Nanobody substitutions against a Vibrio TusA family sulfurtransferase

Target, a TusA family sulfurtransferase from Vibrio: MADNLLDLRSERCPMALLLAKRFIKKHTSNTMIGILVQDKSSCHDIERYIKAQGFAYSIEHDEGECLISLKKDN

Starting nanobody, numbered sequentially like the target: QVQLQESGGGLVQAGGSLRLSCAASGSTRRLVLEGWYRQAPGKQRELLASIFSGGITNYADSVKDRFTISRDNAKNTVYLQINSLKPEDTAVYYCNSTRGRVGGPPEDYWGQGTQVTVSS

A model of the two together, with the target as the first chain:
Amino acid sequence: MADNLLDLRSERCPMALLLAKRFIKKHTSNTMIGILVQDKSSCHDIERYIKAQGFAYSIEHDEGECLISLKKDN
Amino acid sequence: QVQLQESGGGLVQAGGSLRLSCAASGSTRRLVLEGWYRQAPGKQRELLASIFSGGITNYADSVKDRFTISRDNAKNTVYLQINSLKPEDTAVYYCNSTRGRVGGPPEDYWGQGTQVTVSS
């Protein structure tokens, strides 16, 4: 499922948010998407975007990294 | 390197159940997305269920009400409970685990598969 995971740990704002939006938009409905982020501001910005879109999501924080996991609606 | 070992397959009568296991060993840190696939003879491999380390799951419509994916984080093991089995569920079942890679595409790992055979 490598096509469903995007690793943005080498990116910072604003590029991380732009890449996350593009990745989410390219997937169809009823798809699981994961995004790995190191930059705290980027994690927050991406969460805000996902929340505004109404997707079900969760965020895990581990050793200073964040994993955003989401399911695009049906 | 990550090794995935499937187990729990076998021969079962229609209407029966099995629990498939996928144990990960080796460098298992940051395995964040796991899935179960199956492939019947002459068919394409299909994704059945997937789970993130944080617990979000997804299911193929064909199995949504009969299959349940779960994860035991302490054991680095992913399970697939397969209920109300039908002859058309006969296939090799594969687990897949995915890890992020900084500066590159994610890494996919596959098990060797476990056979499930459902007799009528």

All structures and binding effects described here come from computation, not from experiment.

1. What does p.Gly35Tyr in CDR1 do to the starting design? Result: Predicted binding is about the same. Gly35 only grazes target Met1, whereas tyrosine hydrogen-bonds to its backbone. However, binder Leu33, Leu47 and Ser50 stop packing against Met1, which may cancel the gain. The starting design remains the current lead.

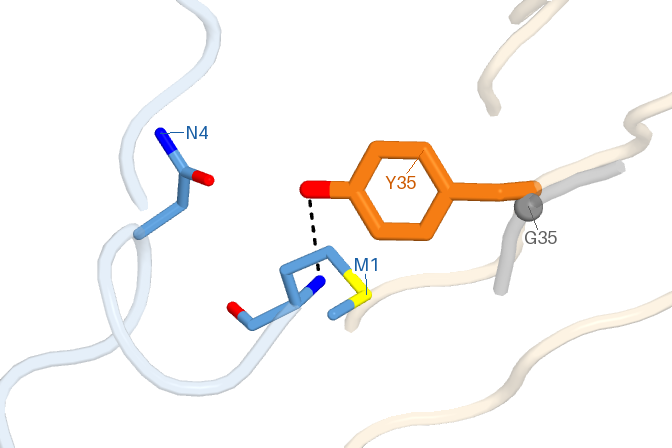
p.Gly35Tyr beside target Met1 and Asn4, with the old side chain gray, the new one orange and target residues blue. Throughout, dashed lines are the polar contacts of just the one model drawn; the discussion ignores those that don't recur across predictions.

2. How do p.Leu33Met in CDR1 and p.Ser53Ile in CDR2 fare together? Result: The variant performs on a par with the current lead in silico and is set aside. Methionine extends the packing from target Met1 to Asn4 and Leu5. Isoleucine lacks serine's hydroxyl, and target Glu60 loses its hydrogen bonds to binder residues 53 and 54. The effects may offset each other.

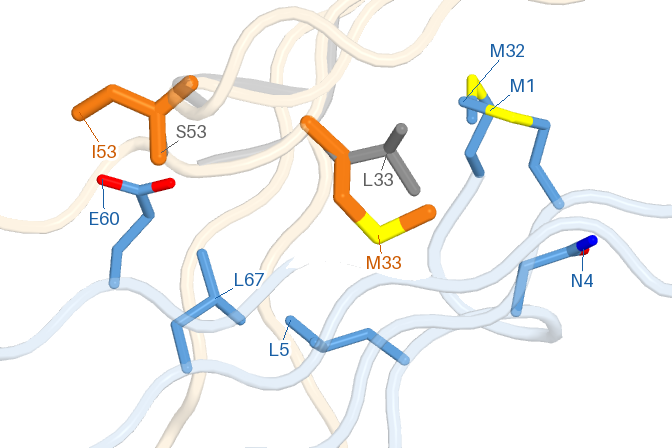
p.Leu33Met and p.Ser53Ile with target Met1, Asn4, Leu5 and Glu60.

3. What follows from p.Phe52Asp in CDR2? Result: The variant is predicted to bind far more weakly and is discarded. Phe52 lies against target Met32, Ile33, Gly34 and Ser69; with aspartate, no reliable complex emerges. Burying a charge on this largely nonpolar strand surface is probably costly.

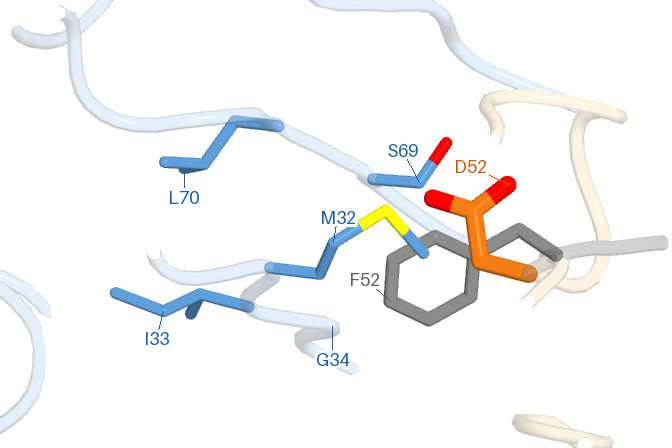
p.Phe52Asp overlaid on the lead's pose, near target Met32, Ile33, Gly34 and Ser69.

4. What about p.Arg99Glu with p.Pro106Asn, both in CDR3? Result: The pair underperforms in silico and is dropped. Residue 99 only brushes target Leu5 in either form. Asn106 keeps proline's packing on target Ala2 and Leu5 and adds hydrogen bonds to their backbone, so the contacts do not explain the decline. Lost loop rigidity or the charge reversal could be responsible.

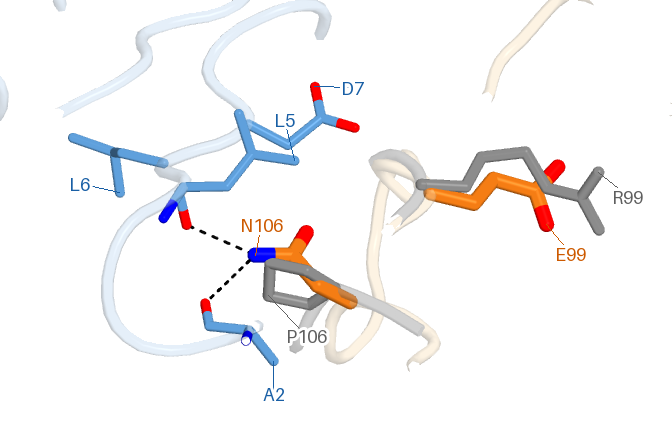
p.Pro106Asn and p.Arg99Glu near target Ala2 and Leu5.

5. How does p.Phe52Leu compare with the current lead? Result: Predicted binding is essentially unchanged, and Phe52 stays. Leucine gives up target Ile33 and Gly34 but holds Met32 and Ser69, while binder Ile56 picks up target Met32 and Leu70. Set beside aspartate, this suggests that nonpolar character matters more here than an aromatic ring.

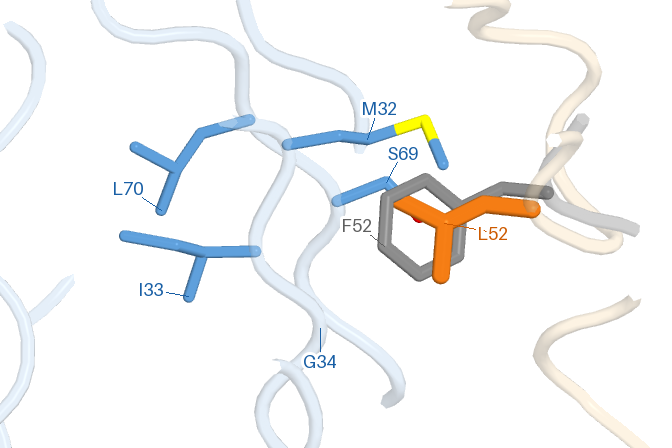
p.Phe52Leu with target Met32, Ile33, Gly34 and Ser69.

6. What happens with p.Ser53Glu plus p.Arg101Glu in CDR3? Result: This variant is predicted to bind more weakly and is not kept. Residue 53 trades its hydrogen bond with target Glu60 for packing on Leu67, and binder Gly54 loses Glu60 too. The backbone of residue 101 switches from target Asp7 to Arg9. Extra negative charge may suit this acidic region poorly, though neither substitution is isolated.

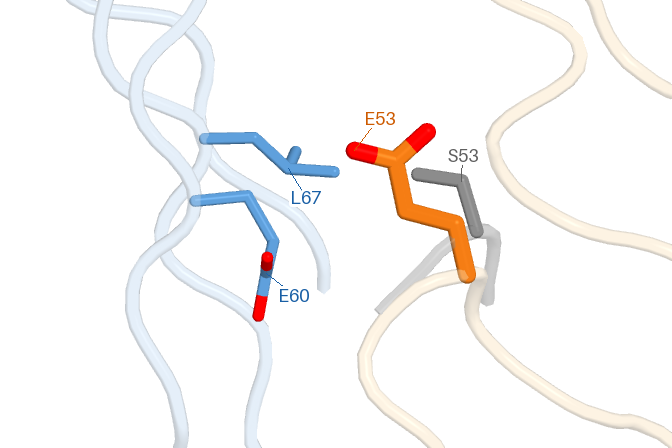
p.Ser53Glu near target Glu60 and Leu67.

7. What is the effect of p.Asn58Pro in CDR2? Result: It underperforms by a wide margin in silico, leaving no dependable pose, and is rejected. Asn58 hydrogen-bonds to target Lys71 and the Asn30 backbone, and packs against Met32. Proline cannot donate hydrogen bonds and may also distort the binder's strand.

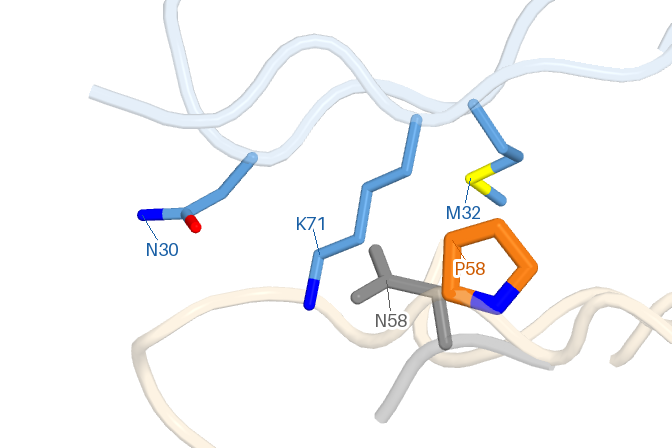
p.Asn58Pro with target Asn30, Met32 and Lys71.

8. How does CDR2 respond to p.Ser50Tyr with p.Gly54Ile? Result: Much weaker binding is predicted, with no credible placement, so the current lead stands. Ser50 sits against target Met1 and Met32, and the Gly54 backbone bonds to target Glu60. A ring might crowd the methionines, or isoleucine might strain the glycine turn.

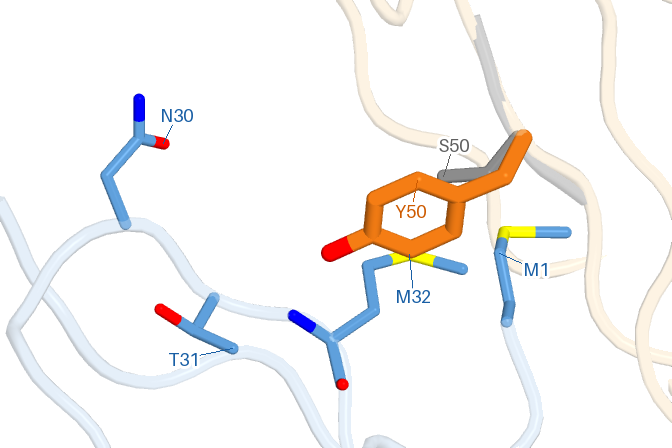
p.Ser50Tyr superposed on the lead's pose, near target Met1 and Met32.

9. What does p.Asp108Phe in CDR3 do? Result: The variant is predicted to bind far more weakly and is dropped. Asp108 hydrogen-bonds to the backbone of target Met1 and Ala2. Phenylalanine's side chain cannot do so, which may be why the complex becomes uncertain.

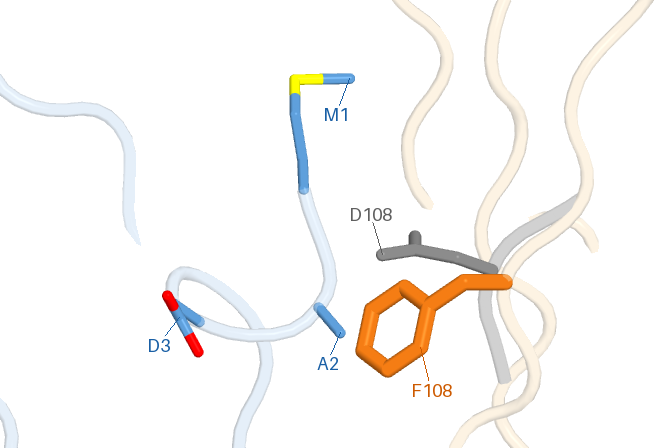
p.Asp108Phe placed on the lead's pose, beside target Met1, Ala2 and Asp3.

10. What comes of p.Ser50Phe with p.Gly54Ala? Result: The pair underperforms severely in silico and is discarded, with no trustworthy pose. As in variant 8, a ring is introduced by target Met1 and Met32 while the glycine facing target Glu60 is replaced, so the two possible causes remain entangled.

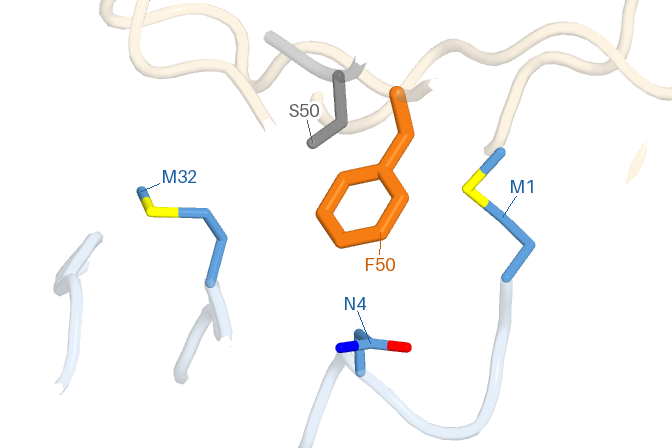
p.Ser50Phe with target Met1, Asn4 and Met32.

11. How do p.Ile56Val in CDR2 and p.Arg101Tyr fare? Result: Binding is predicted to be far weaker, the pose is unresolved, and neither is kept. Valine may be too short to reproduce isoleucine's packing on target Tyr57, Ser58 and Ser69. Alternatively, losing the charge of Arg101, whose backbone bonds to target Asp7, may matter.

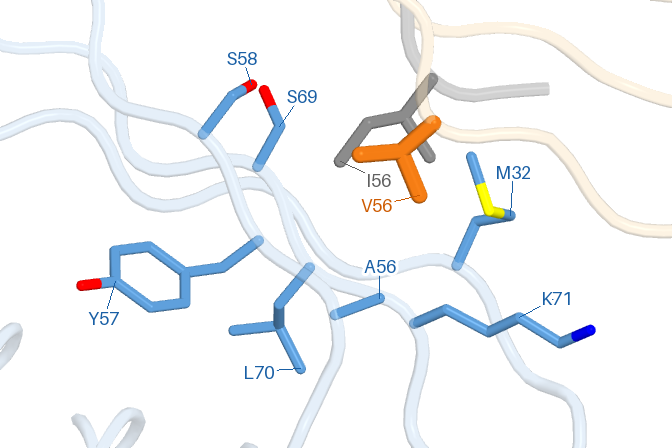
p.Ile56Val with target Tyr57, Ser58 and Ser69.

12. What about p.Asp108Tyr? Result: It underperforms heavily in silico, gives no convincing complex and is rejected. Despite its hydroxyl, tyrosine fares like phenylalanine. The backbone of target Met1 and Ala2 seems to prefer a compact hydrogen-bond acceptor, perhaps also a negative one.

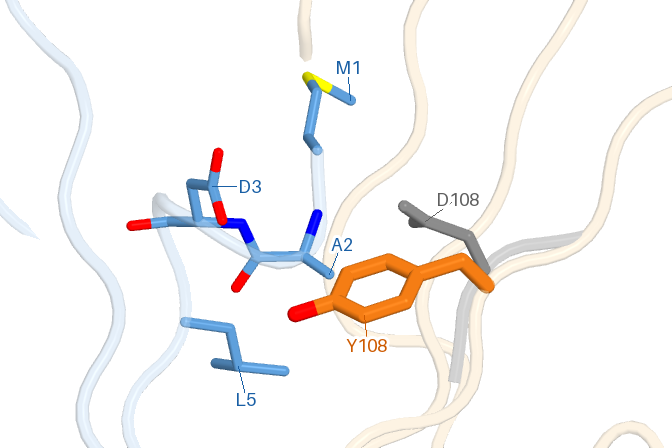
p.Asp108Tyr overlaid on the lead's pose, near target Met1, Ala2 and Asp3.

13. What changes with p.Ile56Leu? Result: The variant is predicted to bind more tightly and becomes the current lead. Residue 56 leaves target Tyr57 and Ser58, keeps Ser69, and gains Met32, Leu70 and Lys71. Leucine has the same size but branches farther from the backbone, which apparently fits these strands better.

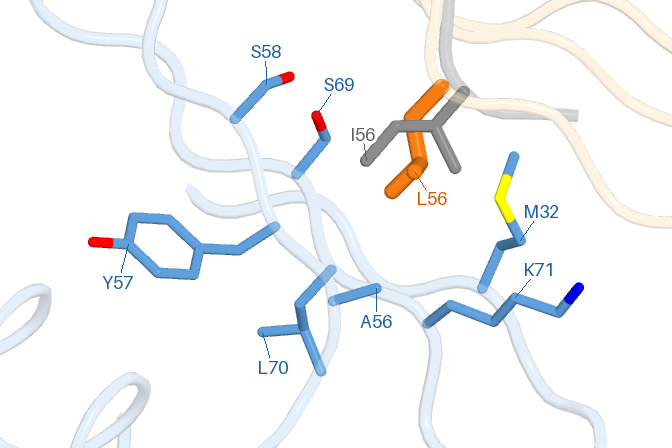
p.Ile56Leu with target Met32, Tyr57, Ser58, Ser69, Leu70 and Lys71.

14. How does p.Thr98Asn in CDR3 affect the current lead? Result: Far weaker binding is predicted, so Thr98 stays. In the lead, threonine bonds to the target's Met1 backbone and packs on Met1, Ala2 and Leu5; asparagine retains only Ala2. Binder Asn96 and Asp108 also lose their bonds to Met1, suggesting an interdependent network.

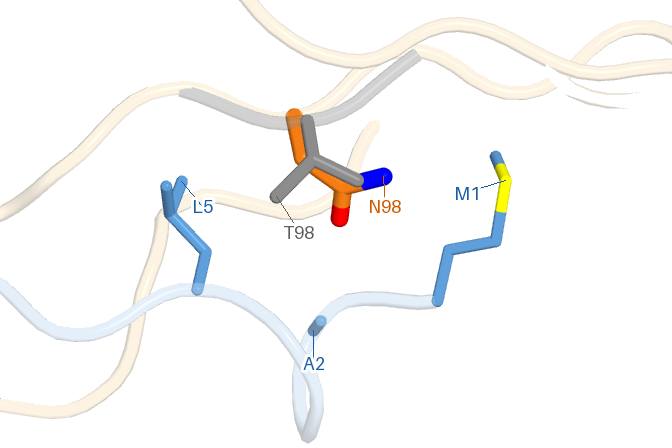
p.Thr98Asn with target Met1, Ala2 and Leu5.

15. What does p.Pro106Tyr do? Result: It underperforms in silico and is set aside. Tyrosine keeps target Leu5 and reaches Asp7 and Leu36, but leaves Ala2. Binder Asn96 and Thr98 lose their hydrogen bonds to target Met1, which may outweigh the new packing.

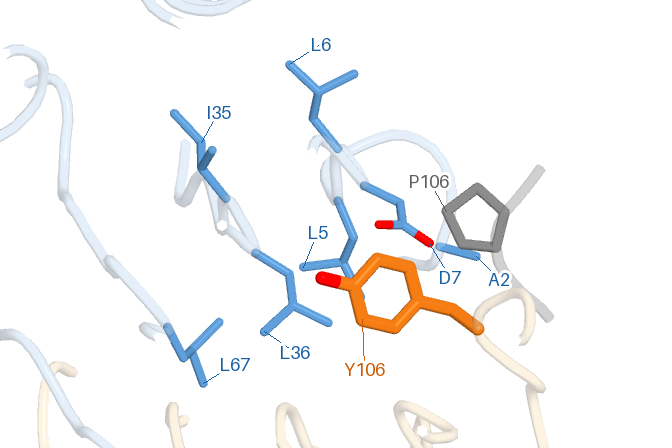
p.Pro106Tyr with target Ala2, Leu5, Asp7 and Leu36.

16. What follows from p.Ser50Thr with p.Leu56Phe? Result: The variant is predicted to bind much more weakly, lacks a reliable pose and is dropped. Ser50 only skims target Met32 in this lead, while Leu56 rests on Met32 and Ser69 to Lys71. Phenylalanine may overfill that site, though threonine's branching could also be at fault.

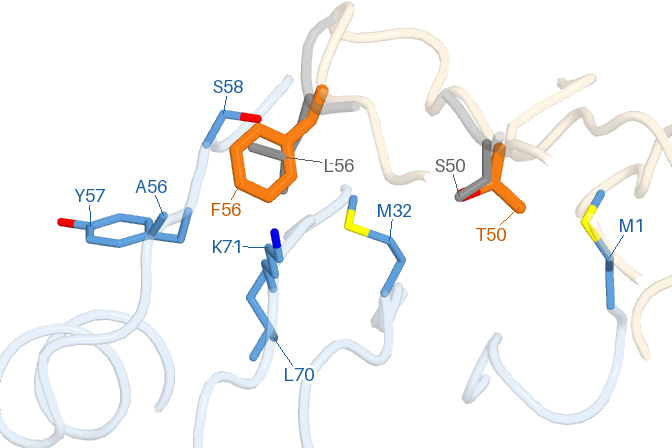
p.Leu56Phe and p.Ser50Thr near target Met1, Met32, Leu70 and Lys71.

17. How do p.Ser53Thr and p.Val102Arg in CDR3 perform? Result: Together they outperform the current lead in silico, and both are carried forward. Threonine preserves the hydrogen bond to target Glu60. Arginine keeps valine's contacts with target Asp7 and Arg9, adding a hydrogen bond to Gln38 and a salt bridge to Glu65. These plausibly outweigh repulsion from Arg9, but neither substitution is tested alone.

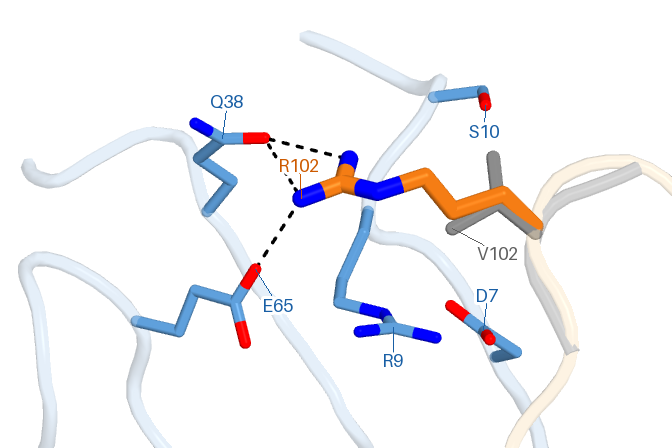
p.Val102Arg with target Asp7, Arg9, Gln38 and Glu65.

18. What is the effect of p.Ser50Met with p.Gly100Ile in CDR3? Result: Tighter binding is predicted, and both join the current lead. Residue 50 extends its packing from target Met1 to Asn4 and Met32. Ile100 settles against target Leu36 and Leu67, where glycine made only glancing contact. Some packing is lost elsewhere, including binder Leu56 on target Met32, but either or both new side chains may fill nonpolar gaps.

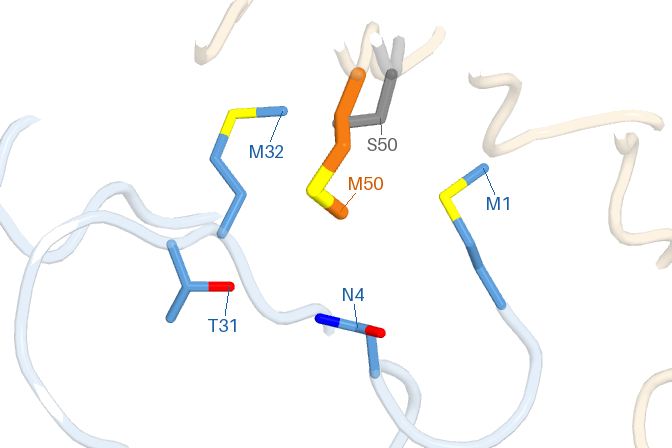
p.Ser50Met with target Met1, Asn4 and Met32.

The best design overall carries p.Ser50Met, p.Ser53Thr, p.Ile56Leu, p.Gly100Ile and p.Val102Arg. It has a confidently modelled interface and is predicted to bind far more tightly than the starting nanobody.

Final sequence: QVQLQESGGGLVQAGGSLRLSCAASGSTRRLVLEGWYRQAPGKQRELLAMIFTGGLTNYADSVKDRFTISRDNAKNTVYLQINSLKPEDTAVYYCNSTRIRRGGPPEDYWGQGTQVTVSS

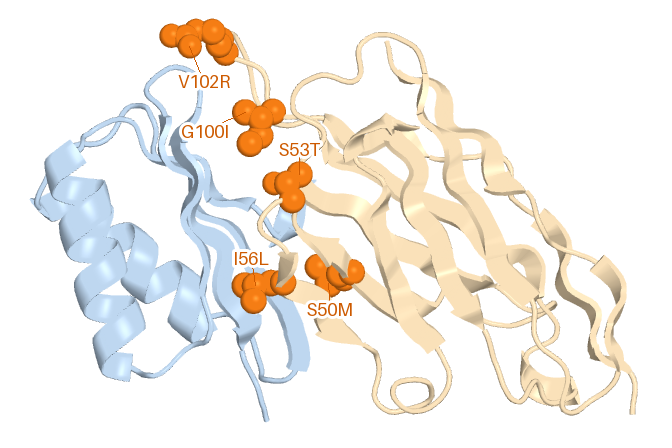
The final complex, with the target pale blue, the binder pale orange and the substituted side chains as orange spheres.

For this target, the predictions favor nonpolar cover for the strand surface around Met32, Leu36, Leu67 and Ser69. That means Phe or Leu at binder position 52 and Leu at 56, with Met50 and Ile100 supported as a pair. At the target's N-terminus they favor compact polar side chains, binder Asn96, Thr98 and Asp108, with Pro106 packed against target Leu5.

At the edges, the favored designs keep binder Asn58 by target Asn30 and Lys71, and a small hydroxyl residue at 53 plus Gly54 by target Glu60. Binder arginines face the target's acidic patch at Asp62, Glu63 and Glu65. Arg102 pairs with Glu63 in the final model, so its exact partner is uncertain.

The predictions disfavor Asp at binder position 52, Pro at 58, Asn at 98, Tyr at 106 and aromatic rings at 108. Rings at 50 or 56, replacements of Gly54 and added glutamates fare poorly only in combinations, so those warnings are less certain. Extra contacts appear to offer little when they cost the existing hydrogen bonds to target Met1 or Glu60.